Computational notebook: variants of a nanobody against Protein NEN1

The target was Protein NEN1 from Pentapetalae.

Target sequence: MVGTSEDRSEIAFFDVETTVPTRSGQGFAILEFGAILVCPRKLVELQSFSTLVRPADLSHISTLSVRCNGITKDAVISAPGFVDIADNVYDLLHGRICAGHNILRFDCAGIRDAFSEINRPAPKPKGTIDSLALLT

Starting nanobody sequence: QVQLVESGGGLVQAGGSLRLSCAASGSDSPVFFMGWYRQAPGKQREVVATSVVGLPPDYADSVKGRFTISRDNDKNTVDLQMNNLKPEDTADYYCRALDVDEGLEIYDYWGQGTQVTVSS

Here is the predicted structure of the unmutated complex.
């Protein structure tokens, strides 16, 4: 069966960088996405994917945004748009246990908003592990 | 810079029990992957048991029902309780840890090993 969550044993570690909204109701735009797939039985990396992402509106990359993440308009102007990578992002995250630093915050701000902006359903993880929660 | 220190190895008679412990130092956070591996003389290193935070433990078929891995995330330790030991369990036992940082870099750490000898 293709794409069932029960068949996906790999853990996806992912991280995103986003713009910093400057107005009420302004969403987050992804500027960088990275993920690795790890086999939990063999403890080896199976796959990696990393890319800069060009936002639909470059003006959302404010001075504050650059101070927070270091990603300039020039860095992303030639990068793929989110629509160009959405299939890869979906396949990497959907039906897997997804892990990352501050993942609940990024899930609420980055991935969900990015898929909503292109009118596609966001991937549904099988579960989430926040590395910050492991510190407590 | 995580450092792994194994302890608990030794000589034991067949049918006996032994408990191995591995302590991960140098990290302020729990290590995401920890496991026990072994290497008998003249053989390749093989996985014995693994502990991934948030997942049930996994075991090699040859040790299921006899060995139990347990993890203490507060102390960043992983233990291997070995019961009903057999001469075939004689090996150097190694602790392994994998850590994934915020930049998605994997850091792979191995301990120095602890010898287990099971006499008949």
């Amino acid at each position: 069966m293709v794409g069932t969550s029960e068949d996906r044993s790999e853990i996806a570690f992912f991280d995103v960088e986003t713009t910093v909204p400057t107005r009420s109701g302004q969403g987050f735009a992804i500027l960088e996405f990275g993920a690795i797939l790890v086999c939990p039985r063999k403890l080896v990396e199976l796959q990696s994917f990393s890319t800069l992402v060009r936002p639909a509106d470059l003006s959302h990359i404010s001075t504050l945004s650059v101070r927070c993440n270091g990603i300039t308009k020039d860095a992303v102007i030639s990068a793929p748009g989110f629509v160009d990578i959405a299939d890869n992002v979906y396949d990497l995250l959907h039906g897997r246990i997804c892990a990352g630093h501050n993942i609940l915050r990024f899930d609420c701000a980055g991935i969900r908003d990015a898929f909503s902006e292109i009118n596609r359903p966001a991937p549904k993880p099988k579960g989430t592990i926040d590395s910050l929660a492991l510190l407590t | 810079q995580v450092q792994l220190v194994e302890s608990g190895g030794g000589l034991v008679q067949a049918g006996g029990s032994l408990r191995l412990s591995c302590a991960a130092s140098g990290s302020d956070s729990p290590v995401f992957f920890m496991g026990w591996y072994r290497q008998a003389p003249g053989k390749q290193r093989e996985v014995v048991a693994t502990s991934v935070v948030g997942l049930p433990p996994d075991y090699a078929d040859s040790v299921k029902g006899r060995f139990t891995i347990s993890r203490d995330n507060d102390k960043n330790t992983v233990d291997l309780q070995m019961n009903n030991l057999k001469p075939e369990d004689t090996a150097d036992y190694y602790c392994r840890a994998l850590d994934v940082d915020e930049g998605l870099e994997i850091y792979d750490y191995w301990g120095q090993g602890t010898q287990v000898t099971v006499s008949s």

All the structures and binding outcomes described here were computed, and none was measured in a laboratory.

1. The first mutant carried Leu104Pro, in CDR3 of the binder. Relative to the best design so far, which was still the starting design, Leu104Pro made the binder a much poorer predicted binder of the target. Leu104 had rested against the target's Phe13, Phe14, Gly34 and Ala35, a largely greasy patch. With proline there, the model gave no reliable placement of the binder, so no new contacts can be described. Proline is also nonpolar, so the likelier problem is its rigid ring, which restricts the backbone and offers a different shape from leucine's. The substitution was dropped.

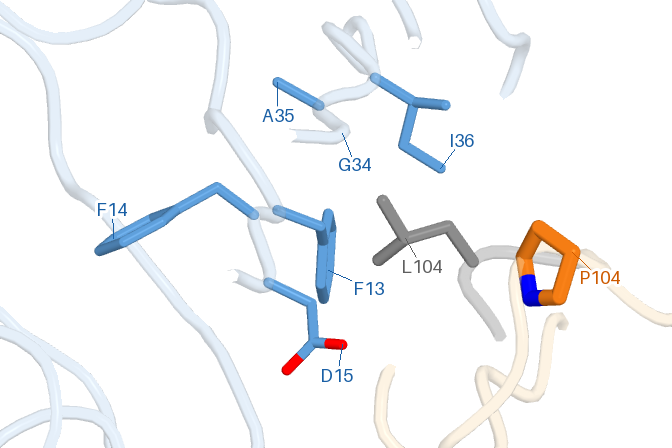
Close-up of Leu104Pro laid onto the earlier design's pose, with the old side chain in gray, the new one in orange and target residues including Phe13, Phe14, Gly34 and Ala35 in blue. These views use one predicted model apiece and draw its polar contacts as dashes; the description keeps to bonds found in a majority of the models.

2. The next mutant combined Phe32Glu, in CDR1, with Leu104Arg, in CDR3. Introduced into the best design so far, the pair produced a large predicted loss in binding to the target. Phe32 had packed against the target's Phe13 and Ile129, and Leu104 had covered the patch described above. Neither new side chain could be placed with confidence. Both substitutions put a charge where a nonpolar side chain had met mostly nonpolar neighbors, which probably cost binding, but the pair was tested together and the blame cannot be divided. Neither was kept.

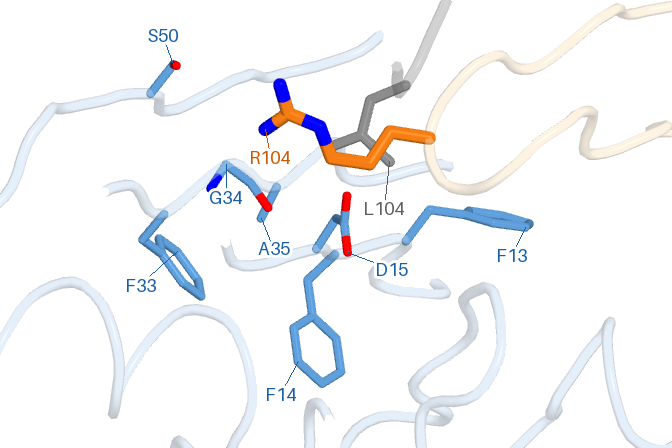
Close-up of Leu104Arg, with target residues including Phe13, Phe14, Gly34 and Ala35.

3. Phe32 was then changed alone, to methionine. When Phe32Met was introduced into the binder, binding to the target was predicted to improve. Phe32 had touched the target's Phe13 and Ile129; Met32 kept both and added Ala99 and Ser131. Elsewhere, the binder's Phe33 lost its contact with the target's Pro40. Methionine is nonpolar like phenylalanine but more flexible, which may have let it reach more of the surface. Phe32Met was carried forward into the best design so far.

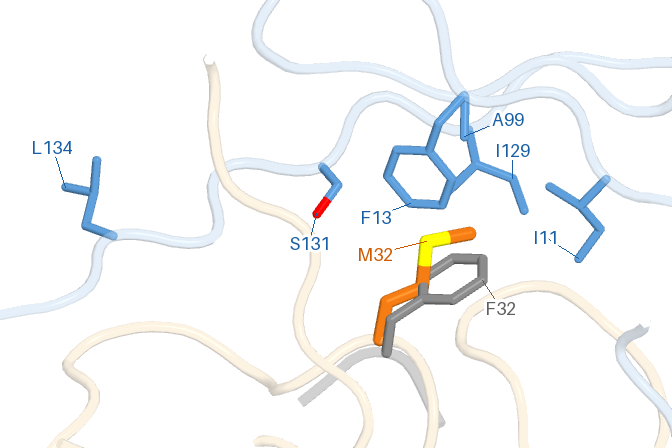
Close-up of Phe32Met, with target residues including Phe13, Ala99, Ile129 and Ser131.

4. Asp99Lys reversed a charge in CDR3. The mutation spared predicted affinity for the target, leaving it about where it was. Asp99 had no steady contact with the target, and neither did Lys99. A side chain that does not settle against the target has little to gain or lose there, which is probably why even a reversed charge passed without much effect. The best design so far stayed unchanged.

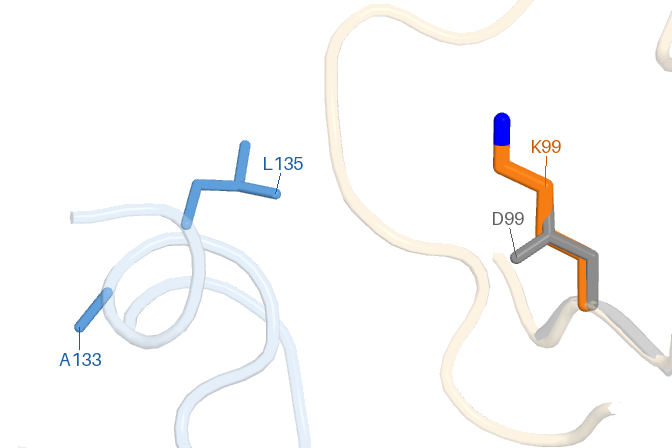
Close-up of Asp99Lys, with the target's Ala133 and Leu135 drawn.

5. Asp58Tyr replaced an acidic residue in CDR2 with an aromatic one. It was predicted to be unfavorable for binding, a plain loss. Asp58 had packed against the target's Arg41 and formed a salt bridge with it. Tyr58 still lay against Arg41, but without a negative charge it could not keep the salt bridge, and that is the likely reason for the loss. Asp58 was retained.

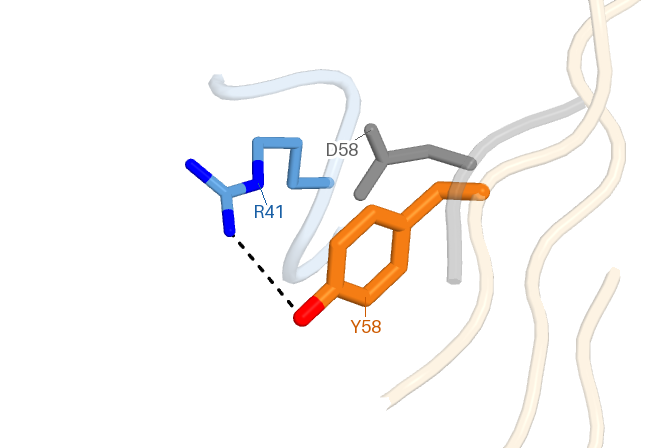
Close-up of Asp58Tyr, with the target's Arg41.

6. Asp58Met, in CDR2, was paired with Ile106Tyr, in CDR3. When the two were put into the binder, predicted affinity for the target fell sharply. Met58 touched the target's Pro40 and Arg41 but gave up the salt bridge to Arg41. Ile106 had packed against the target's Ile36 and Glu45; the Tyr106 side chain hydrogen-bonded to the backbone of Leu43 and Glu45 and still packed on Glu45, but it lost Ile36. The whole binder also shifted on the target. The lost charge pairing may have contributed, though the two substitutions were not separated. Both were dropped.

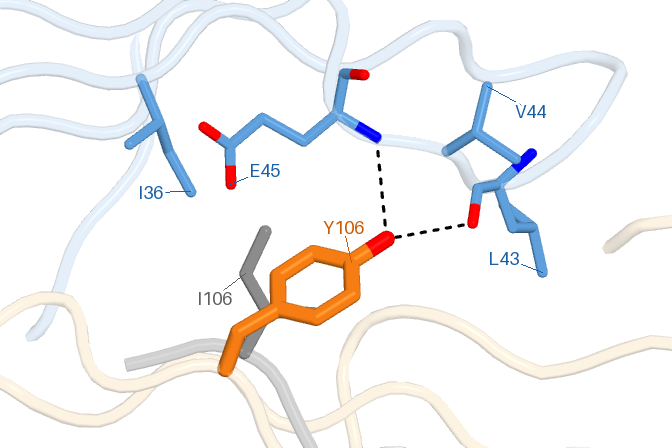
Close-up of Ile106Tyr, with the target's Ile36, Leu43, Val44 and Glu45.

7. Thr50Tyr enlarged a small polar residue in CDR2. Relative to the best design so far, it made the binder a roughly equivalent predicted binder of the target. The Thr50 side chain had hydrogen-bonded to the backbone of the target's Pro40 and packed on Leu43; Tyr50 packed on Pro40 and Arg41 instead. Around it, the binder's Phe33 exchanged Leu43 for Pro40, while Tyr37 moved its hydrogen bond from the backbone of Lys42 to that of Pro40 and gained packing on Leu43. Leu55 lost the target's Ile11. These gains and losses may have roughly cancelled. Thr50 stayed.

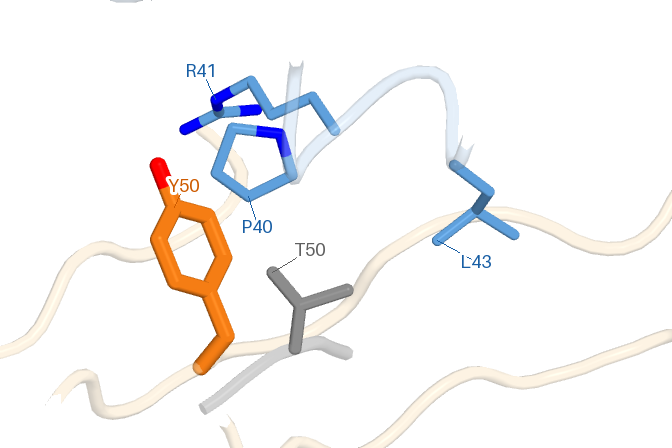
Close-up of Thr50Tyr, with the target's Pro40, Arg41 and Leu43.

8. Gly35Asp added a charged side chain at the end of CDR1. Introduced into the best design so far, it produced a predicted loss in binding to the target. Gly35 had only brushed the target's Leu43, whereas Asp35 packed against it. Meanwhile the binder's Phe33 lost Val38, Thr50 lost its hydrogen bond to the backbone of Pro40, and Asp58 lost its packing on Arg41. A negative charge pressed against a greasy leucine is a poor match, which may explain why the added contact did not pay. Gly35 was kept.

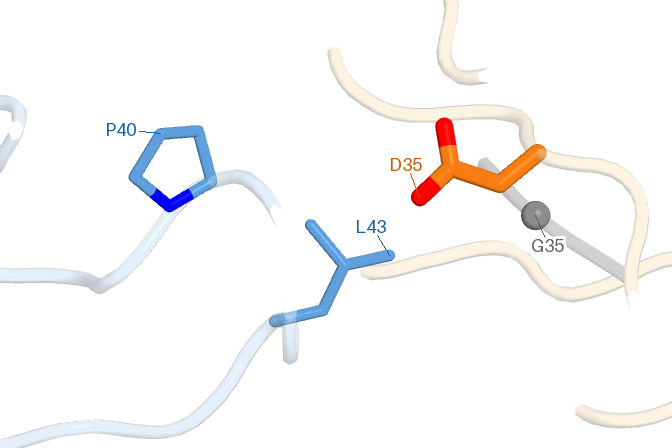
Close-up of Gly35Asp, with the target's Pro40 and Leu43.

9. Leu104Tyr brought an aromatic residue to position 104 in CDR3. When it was introduced into the binder, binding to the target was predicted to weaken greatly. In the best design so far, Leu104 packed on the target's Phe13, Phe14, Asp15, Gly34 and Ala35. No trustworthy placement emerged for Tyr104. Tyrosine is larger than leucine and carries a polar hydroxyl, so it may not have suited the space that leucine filled. Leu104 remained.

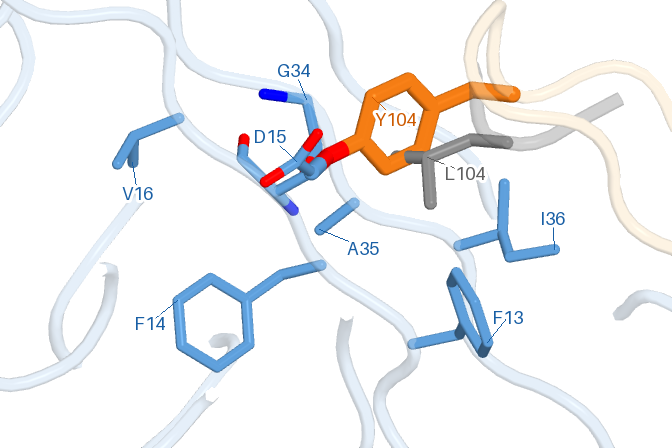
Close-up of Leu104Tyr, with target residues including Phe13, Phe14, Asp15, Gly34 and Ala35.

10. Asp101Ala and Ile106Arg, both in CDR3, were introduced together. The double mutation boosted predicted affinity for the target by a large margin. Position 101 had no steady target contact before or after. Ile106 had packed on the target's Ile36 and Glu45; Arg106 kept Ile36 and formed a salt bridge with Glu45. The binder's Val47 also gained Lys42 and Val52 gained Ile11, while Leu98 lost Leu43. The contacts point to the pairing of opposite charges at position 106 as a likely source of the gain, but no mutant tested either substitution alone. Both were carried forward.

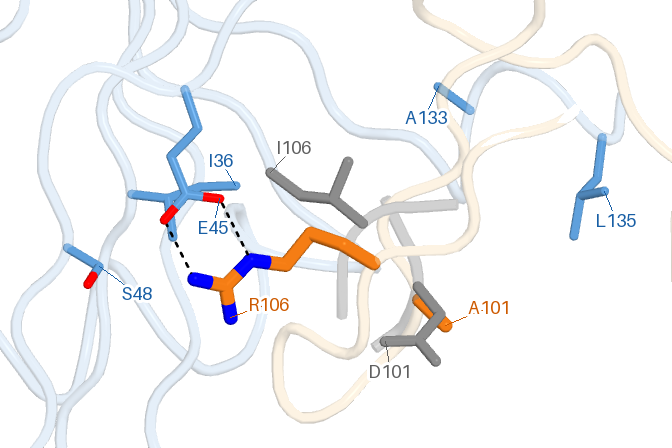
Close-up of Ile106Arg and Asp101Ala, with target residues including Ile36 and Glu45.

11. Val100Ile made a modest enlargement in CDR3. It was predicted to be favorable for binding, a plain gain. Val100 had packed on the target's Phe13 and Ile36. Ile100 held both, and its backbone formed a hydrogen bond to His101. Nearby, the binder's Thr50 gained packing on Lys42 and Leu104 gained Ile36. Isoleucine offers slightly more nonpolar surface than valine, which suits Phe13 and Ile36 and may account for part of the improvement. Val100Ile was carried forward.

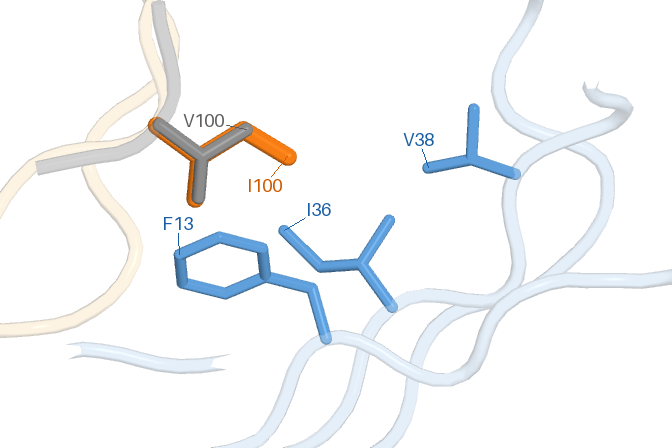
Close-up of Val100Ile, with the target's Phe13, Ile36 and Val38.

12. Phe33Tyr, in CDR1, amounted to adding one hydroxyl group. When it was put into the binder, predicted affinity for the target fell sharply. Phe33 had packed on the target's Ile11, Phe13 and Leu43; Tyr33 lost Ile11. The binder's Met32 also lost Phe13 and Ala99, and Thr50 lost Lys42, although Leu98 regained Leu43. The likely difficulty is a polar hydroxyl brought into nonpolar surroundings. Phe33 was kept.

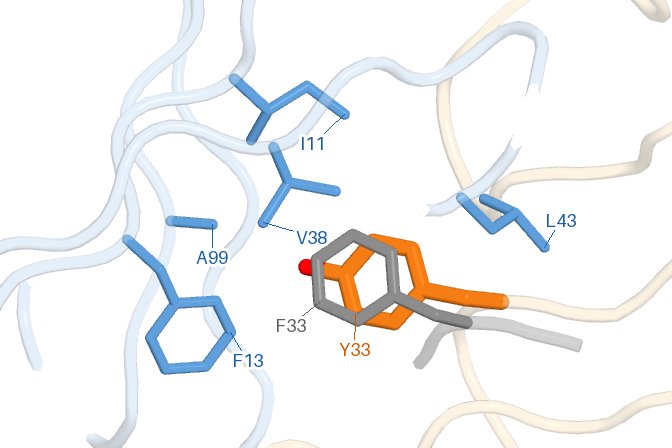
Close-up of Phe33Tyr, with target residues including Ile11, Phe13 and Leu43.

13. Val53Ile, in CDR2, was combined with Glu102Tyr, in CDR3. Relative to the best design so far, the pair made an equivalent predicted binder of the target, within a small margin. Residue 53 packed on the target's Leu134 before and after, and residue 102 likewise stayed against His101. The binder's Asp58 lost its salt bridge with Arg41, yet the outcome hardly moved, and the contacts do not show what compensated. Neither substitution was carried forward.

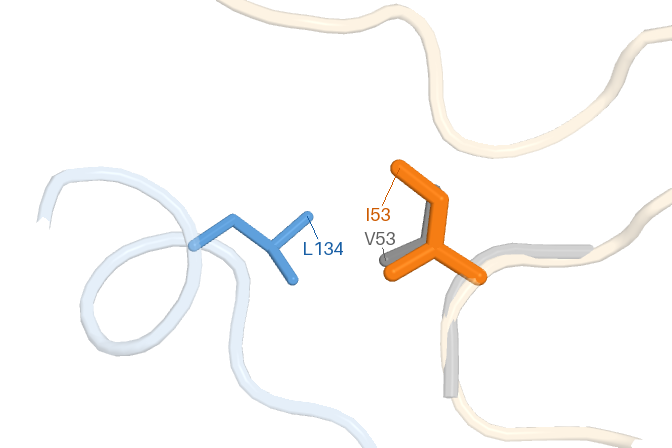
Close-up of Val53Ile, with the target's Leu134.

14. Tyr59Phe removed a hydroxyl in CDR2. Introduced into the best design so far, it produced no clear net change in predicted binding to the target. Tyr59 had made only marginal contact with the target's Arg41, and Phe59 made no steady contact at all. With so little at stake there, a near-neutral result is unsurprising. Tyr59 stayed.

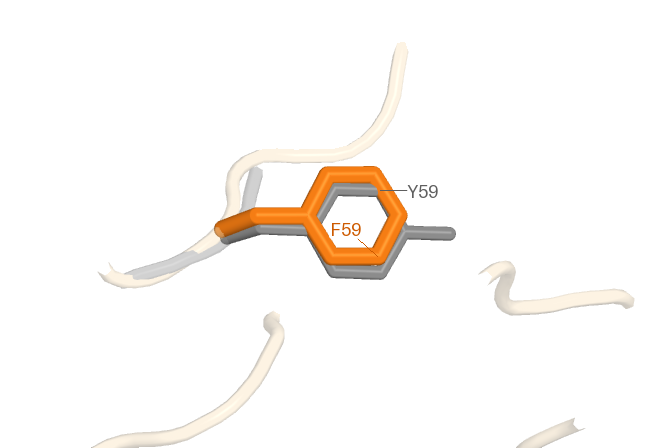
Close-up of Tyr59Phe, where no target residue is close enough to be drawn.

15. Ser29Asp and Phe33Leu, both in CDR1, were introduced together. With both in the binder, binding to the target was predicted to stay about the same. Residue 29 packed on the target's Leu135 in either form. Leu33 kept Phe13 and Leu43 but lost Ile11. Met32 also lost Ala99, Thr50 lost Lys42, and the backbone of Gly103 lost its hydrogen bond to Asp15. Leucine, unlike tyrosine, keeps position 33 nonpolar, which may be why this mutant held up, though the effect of Ser29Asp was not isolated. Neither substitution was carried forward.

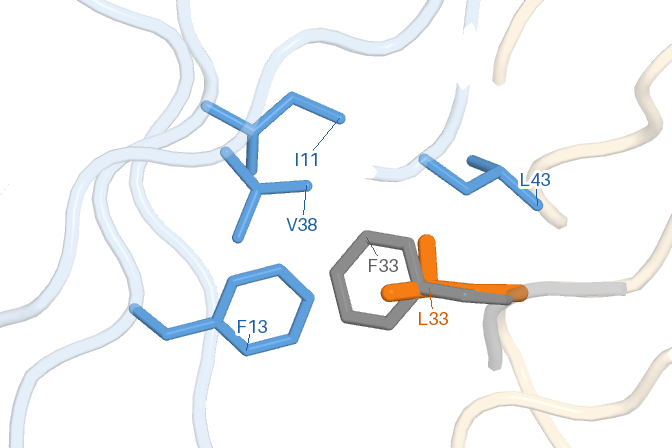
Close-up of Phe33Leu, with the target's Ile11, Phe13, Val38 and Leu43.

The best design overall was therefore the one reached with Val100Ile, which also carried Phe32Met, Asp101Ala and Ile106Arg. It was predicted to bind far better than the starting nanobody.

Final nanobody sequence: QVQLVESGGGLVQAGGSLRLSCAASGSDSPVMFMGWYRQAPGKQREVVATSVVGLPPDYADSVKGRFTISRDNDKNTVDLQMNNLKPEDTADYYCRALDIAEGLERYDYWGQGTQVTVSS

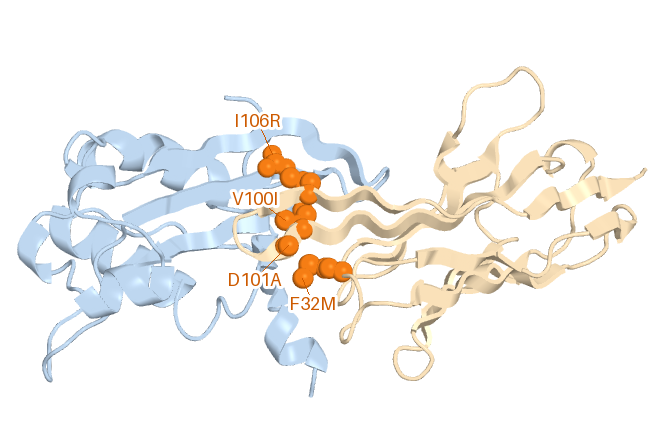
The whole final complex, with the target in pale blue, the binder in pale orange and the side chains that differ from the start shown as orange spheres.

For this target, the predictions favor a nonpolar core ringed by well-placed charges. Binder position 104 carries much of that core, lying over the target's Phe13, Phe14, Gly34 and Ala35. Leucine was the only residue that worked there: proline and tyrosine each failed alone, and arginine failed alongside a second substitution. Position 32 favors flexible, nonpolar methionine over phenylalanine, and position 100 favors isoleucine over valine. Position 33 should stay nonpolar, since tyrosine was costly while leucine was tolerated in a paired test.

At the rim, arginine at position 106 can reach the target's Glu45 while still touching Ile36, although its benefit was never separated from that of Asp101Ala. Aspartate at position 58 suits the target's Arg41, and replacing it with tyrosine hurt. Its salt bridge may not be indispensable, however, because one mutant lost it with little change. The Arg96 side chain also hydrogen-bonds to the backbone of the target's Lys42 and Leu43, but that position was never varied.

The predictions advise against placing a charge at position 35, beside the target's Leu43, and against polar or badly shaped replacements in the core. Positions 59 and 99, with little or no steady contact, offered little leverage in the substitutions tried.